User: The target is the archaeal DNA-directed RNA polymerase subunit Rpo4.

Target sequence: MAKYLTLAEVKDILREENEKRDLNSLQKSALAHAEEFAKLSAEDSRKLVEELMQLDFVDERHAVKIADILPIHPDQVRVLYTKEKIVLPPEDIKKILDIVAKYI

Starting minibinder: DLKEKLDLIKITLMVFESTATNIEVRIIIAIKNKDKDKLKKLVKRLTKVLNKIDDLEDAAQDVKDELKKEQ

Backbone model:
Amino acid sequence: MAKYLTLAEVKDILREENEKRDLNSLQKSALAHAEEFAKLSAEDSRKLVEELMQLDFVDERHAVKIADILPIHPDQVRVLYTKEKIVLPPEDIKKILDIVAKYI
Amino acid sequence: DLKEKLDLIKITLMVFESTATNIEVRIIIAIKNKDKDKLKKLVKRLTKVLNKIDDLEDAAQDVKDELKKEQ
Repeated sequence: MAKYLTLAEVKDILREENEKRDLNSLQKSALAHAEEFAKLSAEDSRKLVEELMQLDFVDERHAVKIADILPIHPDQVRVLYTKEKIVLPPEDIKKILDIVAKYI
Repeated sequence: DLKEKLDLIKITLMVFESTATNIEVRIIIAIKNKDKDKLKKLVKRLTKVLNKIDDLEDAAQDVKDELKKEQ
């Protein structure tokens, strides 16, 4: 069960809201940022989250961050885990990067 | 209504939190590449995003407080 939304999913929600009413300044800014940073469709971003979560060390929170970032380098993966004080072994980082590579 | 307003604030926060994380990743790469100009621009951009997050967190709390008064 999804407890977190990807940036691409949030982008679609904001686009829908923008069709219904004028967004305020912060909401317009948020939509502009989502348009810039969300590289996958909402559908593909969710598929990536689900595939990442097949890895037993990846929870949904980190799967969503990974799907939002689309890392191509080990350091990009490490940054996502540094705040948690988690150090992933290189083989686990490679597993993440291999899955992400399917969506780039 | 207040619940819809809160939901929209939360959605807006999700965007800026994701944006902040993305910029933080880009900052690490700029440091490794020794790209001082990109680093300076990214730090400035991150600061603006963090300020927006603070504003939205305050707005969300105000709405939560109003919801308690109506309950």

Model: All structures and binding outcomes here are computed from models of the two proteins together, not measured.

User: How does the binder mutant I11A rank against the starting sequence in predicted binding?

Model: Below it. I11, on the binder's first helix, rests against the target's I13 and L14, whereas alanine only grazes V10. A methyl group is probably too short to cover this hydrophobic patch.

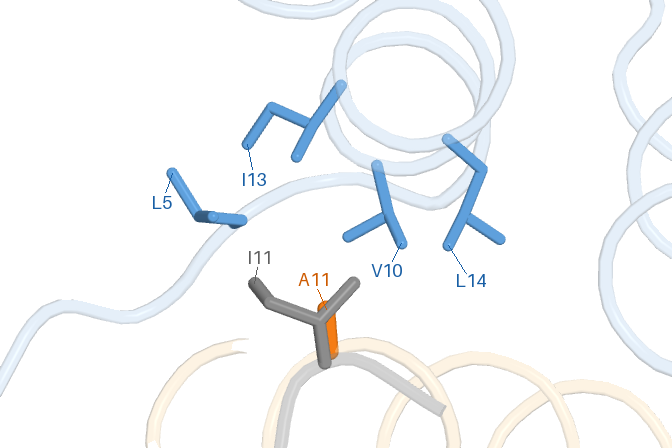
I11A beside target V10, I13 and L14, with the old side chain gray, the new one orange and target residues blue. Each close-up shows one of several predicted models, with close polar atoms joined by dashes; the description keeps to bonds found in a majority of the models.

User: Is F16L predicted to be a stronger or weaker binder than the parent sequence?

Model: Much weaker. F16, also on the first helix, lies against the target's S29, A30 and H33. With leucine, the complex cannot be modeled reliably, so there are no new contacts to interpret. The flat aromatic ring may matter more than hydrophobicity alone.

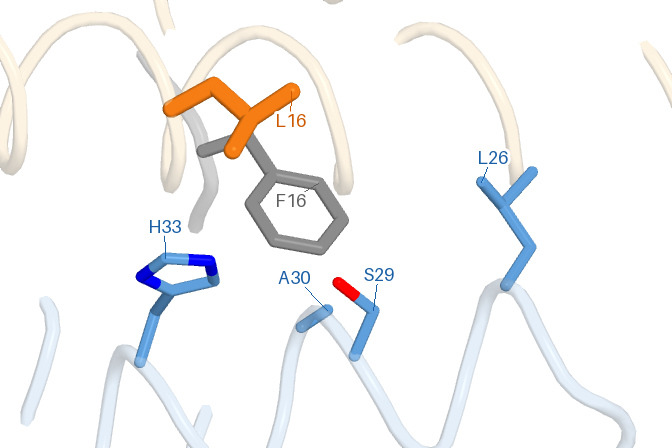
F16L with target L26, S29, A30 and H33.

User: Is modeled binding preserved, improved or reduced following F16W?

Model: Reduced, though less severely than with leucine. Tryptophan still meets the target's S29, A30 and H33, but binder T21 and V25 lose target I69, and binder R26 loses target F37. The larger ring may nudge the helix out of place.

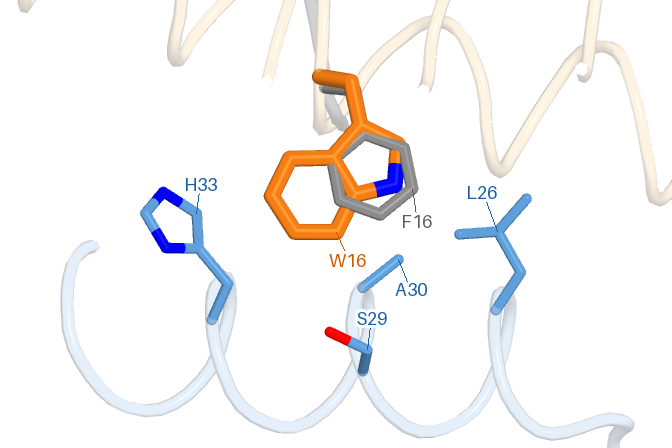
F16W with target L26, S29, A30 and H33.

User: Does R45K lose predicted affinity for the target?

Model: Yes, affinity is lost. R45, on the binder's second helix, forms a salt bridge with target E36 and leans on F37. Lysine keeps only the bridge, suggesting that arginine's flat guanidinium group offers useful packing as well as charge.

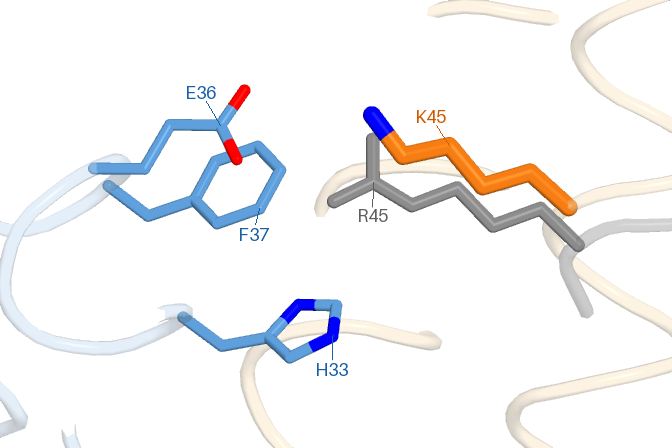
R45K with target H33, E36 and F37.

User: In predicted binding, is R45N an improvement or a regression?

Model: A regression. Short, neutral asparagine makes no lasting contact with the target, giving up both the E36 salt bridge and the F37 packing. The parent sequence keeps R45.

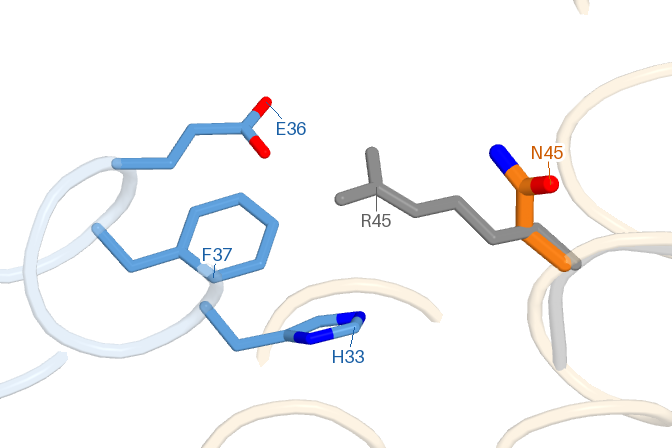
R45N with target H33, E36 and F37.

User: Where does V25D rank against the parent sequence in modeled binding?

Model: Far below it. V25, on the first helix, nestles among the target's I69, Q76 and V79. The mutant yields no trustworthy bound arrangement, plausibly because burying a carboxylate on this largely nonpolar surface is costly.

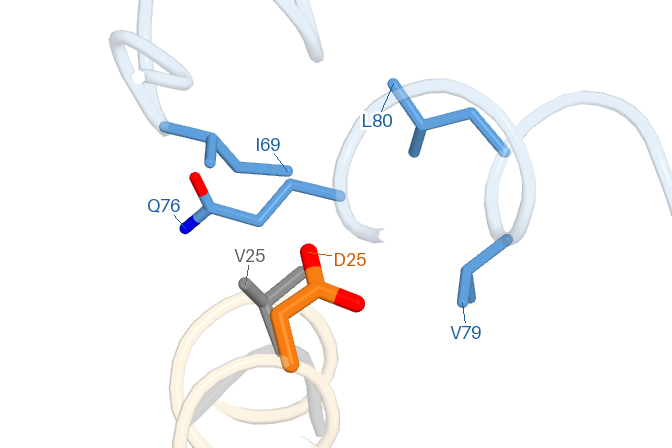
V25D with target I69, Q76, V79 and L80.

User: Is K32E expected to bind more strongly or more weakly?

Model: More weakly. K32, near the end of the first helix, lies against target D75 and forms a salt bridge with it. Glutamate puts a negative charge beside that aspartate, likely turning attraction into repulsion.

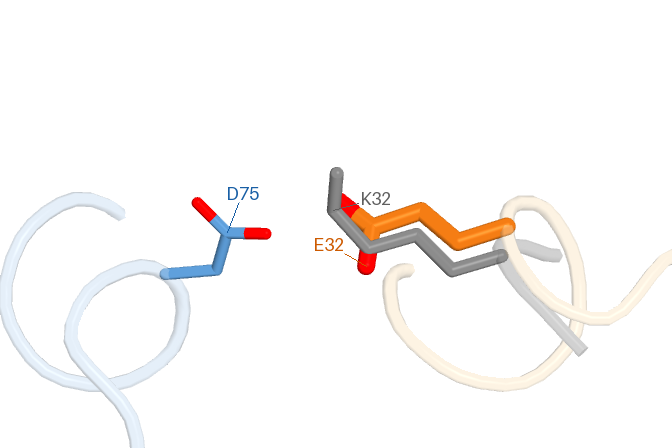
K32E with target D75.

User: Does N22I preserve, improve or reduce predicted binding?

Model: It improves it greatly. N22, in the binder's first helix, sits against the target's F37 and I69. Isoleucine keeps those contacts and also touches D68. A hydrocarbon side chain probably suits these hydrophobic neighbors better than an amide, which must shed water to lie there. This mutant becomes the parent sequence.

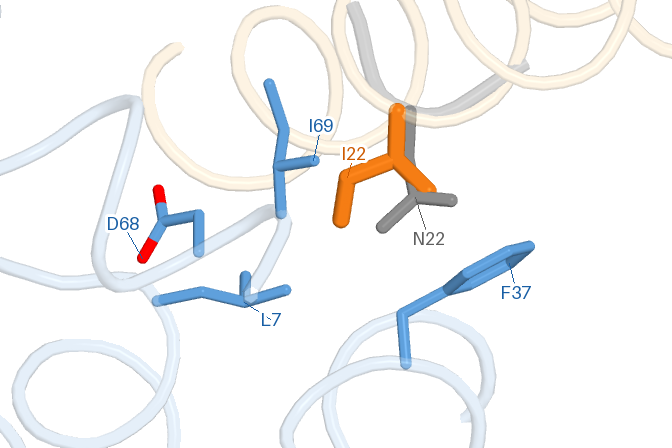
N22I with target L7, F37, D68 and I69.

User: Does F16N lose affinity in the predictions?

Model: Yes, a great deal. Asparagine holds none of the ring's contacts with target S29, A30 and H33. Nearby, binder I11, M14 and V15 lose target I13, V10 and A34, respectively. Binder T19 picks up target H33 and binder K52 gains a hydrogen bond to target S29, but these apparently cannot make up for the ring.

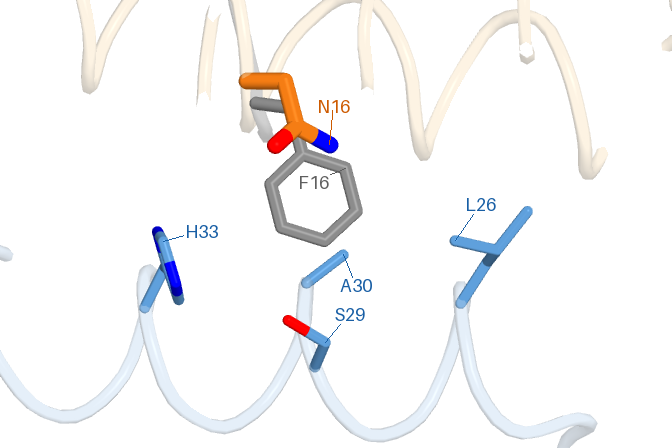
F16N with target L26, S29, A30 and H33.

User: Is K5E an improvement or a regression in computed binding?

Model: Neither; it performs on par. Position 5, early in the first helix, has no persistent target contact as lysine or glutamate, which probably explains why the charge reversal is tolerated. The parent sequence is unchanged.

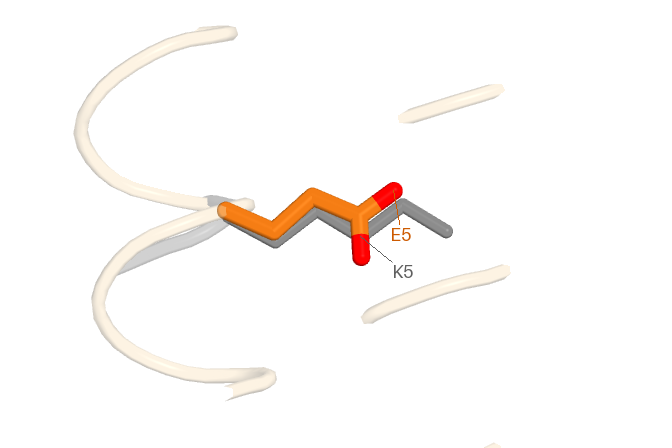
K5E, with no target residue close enough to be drawn.

User: How does I11L rank in predicted binding?

Model: Level with the parent sequence, which keeps I11. Leucine retains target I13 and trades L14 for V10, while binder E4 gains a salt bridge to target R21. Taken with the alanine result, this suggests that hydrophobic bulk matters here more than exact shape.

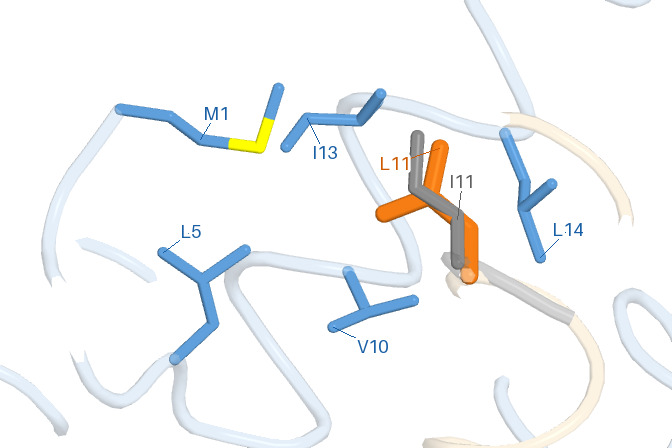
I11L with target L5, V10, I13 and L14.

User: Is I22P a stronger or weaker binder in the models?

Model: Much weaker. Proline keeps target F37 but loses D68 and I69. Binder S18 also loses its hydrogen bond to target D68, and binder V25 and I29 slip off target I69 and Q76, although binder E4 and T19 gain contacts. Proline lacks the backbone NH that a helix needs, so it probably distorts this stretch.

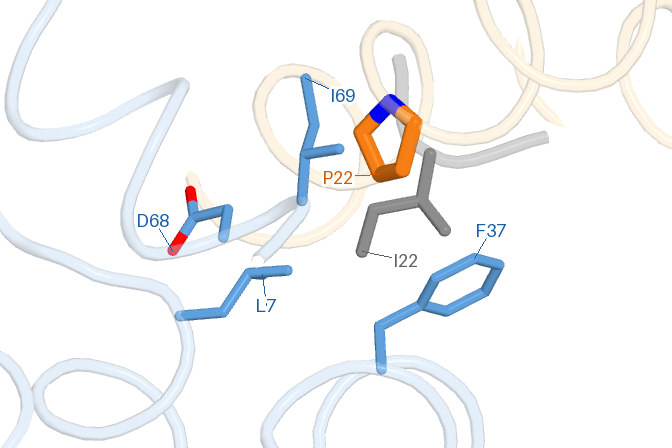
I22P with target L7, F37, D68 and I69.

User: Is predicted binding preserved, improved or reduced following T19L?

Model: Sharply reduced. T19, midway along the first helix, touches target F37. Leucine reaches H33 as well, but binder I22 and V25 both lose target I69. It may prop the helix away from that neighboring patch.

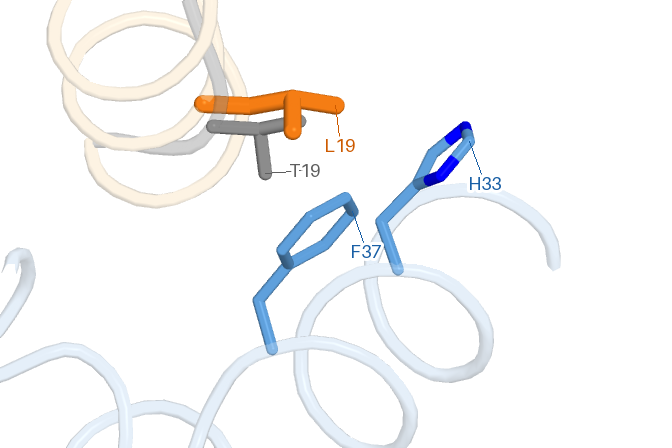
T19L with target H33 and F37.

User: Does T21F lose modeled affinity?

Model: No, affinity is preserved. T21, on the first helix, only brushes target I69 and L80, while phenylalanine lies against K65, I69, L80 and K83. Binder I23 and I29 also gain contacts, but binder S18 loses its hydrogen bond to target D68 and binder V25 loses target Q76. Gains and losses may cancel, and the substitution is not carried forward.

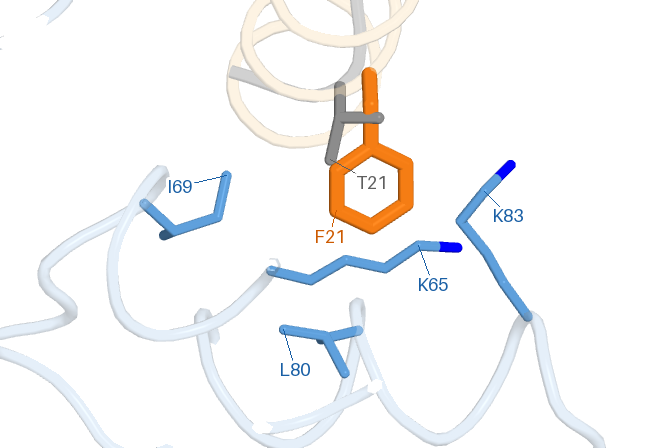
T21F with target K65, I69, L80 and K83.

User: For predicted binding, is T19M an improvement or a regression?

Model: A large regression. Like leucine, methionine adds target H33 to the F37 contact, while binder I22 and V25 lose target I69. Even a flexible side chain seems hard to accommodate when it extends this far.

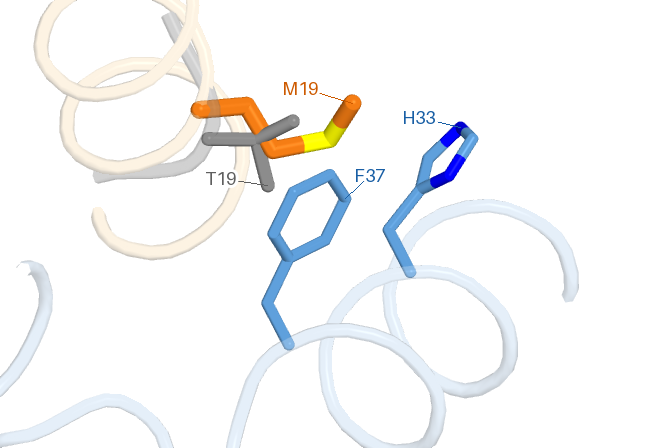
T19M with target H33 and F37.

User: How does V15A rank against the parent sequence in computed binding?

Model: Above it. V15, on the first helix, touches the target's L7, V10, A30 and A34, and alanine keeps only A30. However, binder T19 gains target H33 and binder I23 gains target F37. The smaller side chain may let the helix settle more comfortably, and alanine also favors helical structure. V15A joins N22I in the parent sequence.

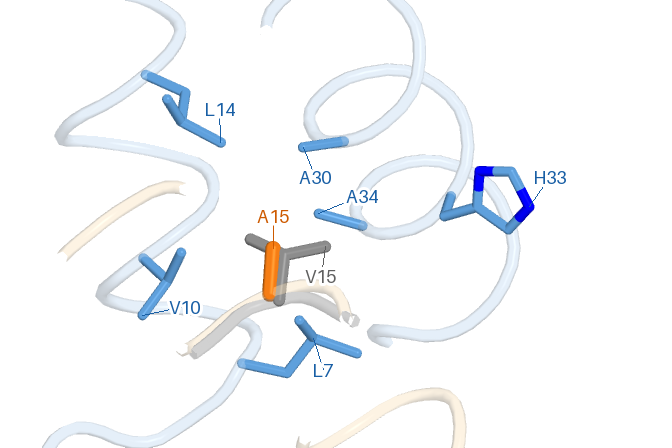
V15A with target L7, V10, A30 and A34.

User: Is I9T predicted to be stronger or weaker?

Model: Neither, about on par. This first-helix position does not steadily engage the target with either side chain, so the added polarity probably matters little to the interface. I9 stays.

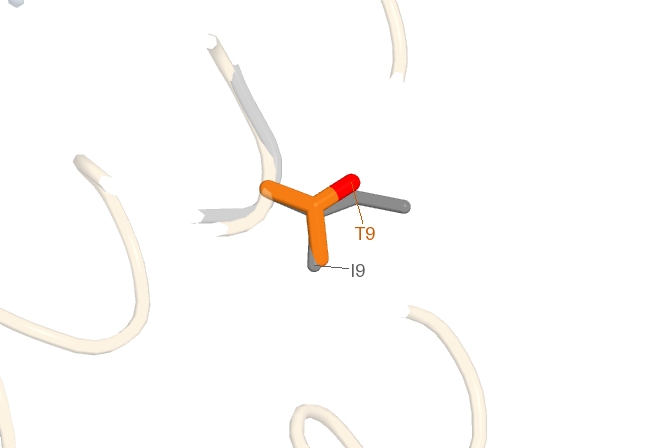
I9T, with no target residue near enough to be drawn.

User: Does T19I preserve, improve or reduce expected binding?

Model: It preserves it, and T19 stays. Isoleucine keeps threonine's contacts with target H33 and F37 and adds L7, while binder A15 loses target A30. Like threonine, and unlike leucine or methionine, it branches at the beta carbon, which may be the shape this site accepts. However, only isoleucine is tested alongside A15, which could also make room for it.

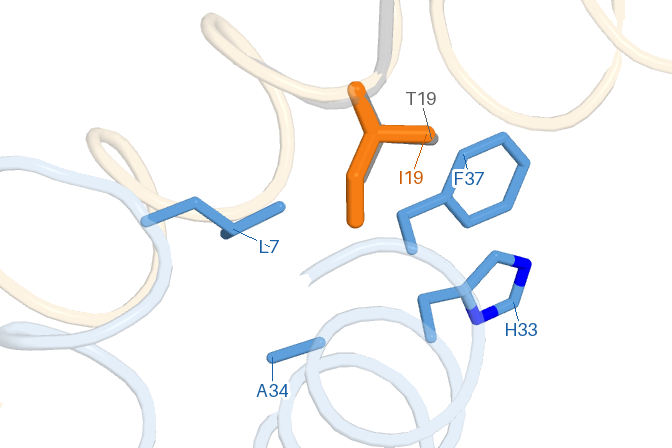
T19I with target L7, H33, A34 and F37.

User: Which design is best overall?

Model: The one carrying V15A and N22I. Its interface is modeled with confidence, and it is predicted to bind far better than the starting sequence.

Final sequence: DLKEKLDLIKITLMAFESTATIIEVRIIIAIKNKDKDKLKKLVKRLTKVLNKIDDLEDAAQDVKDELKKEQ

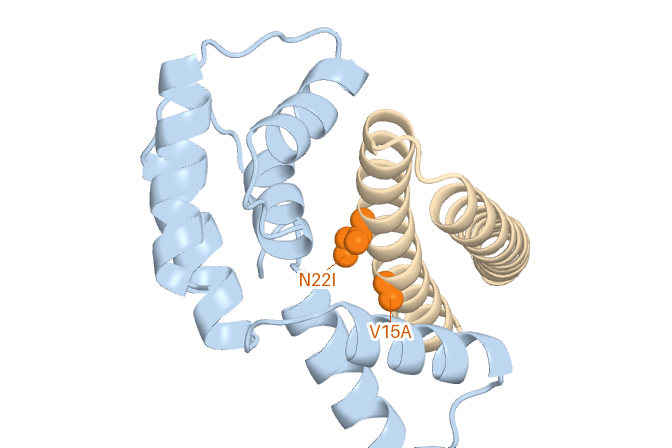
The whole final complex, with the target pale blue, the binder pale orange and the side chains that differ from the start as orange spheres.

User: What does this target want from a binder?

Model: The predictions favor a first helix with a closely fitted, largely hydrophobic face. They call for isoleucine or leucine at binder position 11 near target I13, phenylalanine at 16 against target S29, A30 and H33, isoleucine at 22 against target F37 and I69, and nonpolar valine at 25 by target I69 and V79. Alanine is preferred to valine at 15, and threonine or isoleucine fits at 19. Among charged residues, they favor binder K32 opposite target D75, and binder R45, which engages both target E36 and F37.

They argue against shrinking position 11, putting leucine, tryptophan or asparagine at 16, leucine or methionine at 19, proline at 22, or negative charge at 25 or 32. Positions 5, 9 and 21 tolerate the substitutions tried without a predicted gain. Extra contacts at a single position do not ensure better predicted binding, so each side chain is best judged by how the whole helix sits on the target.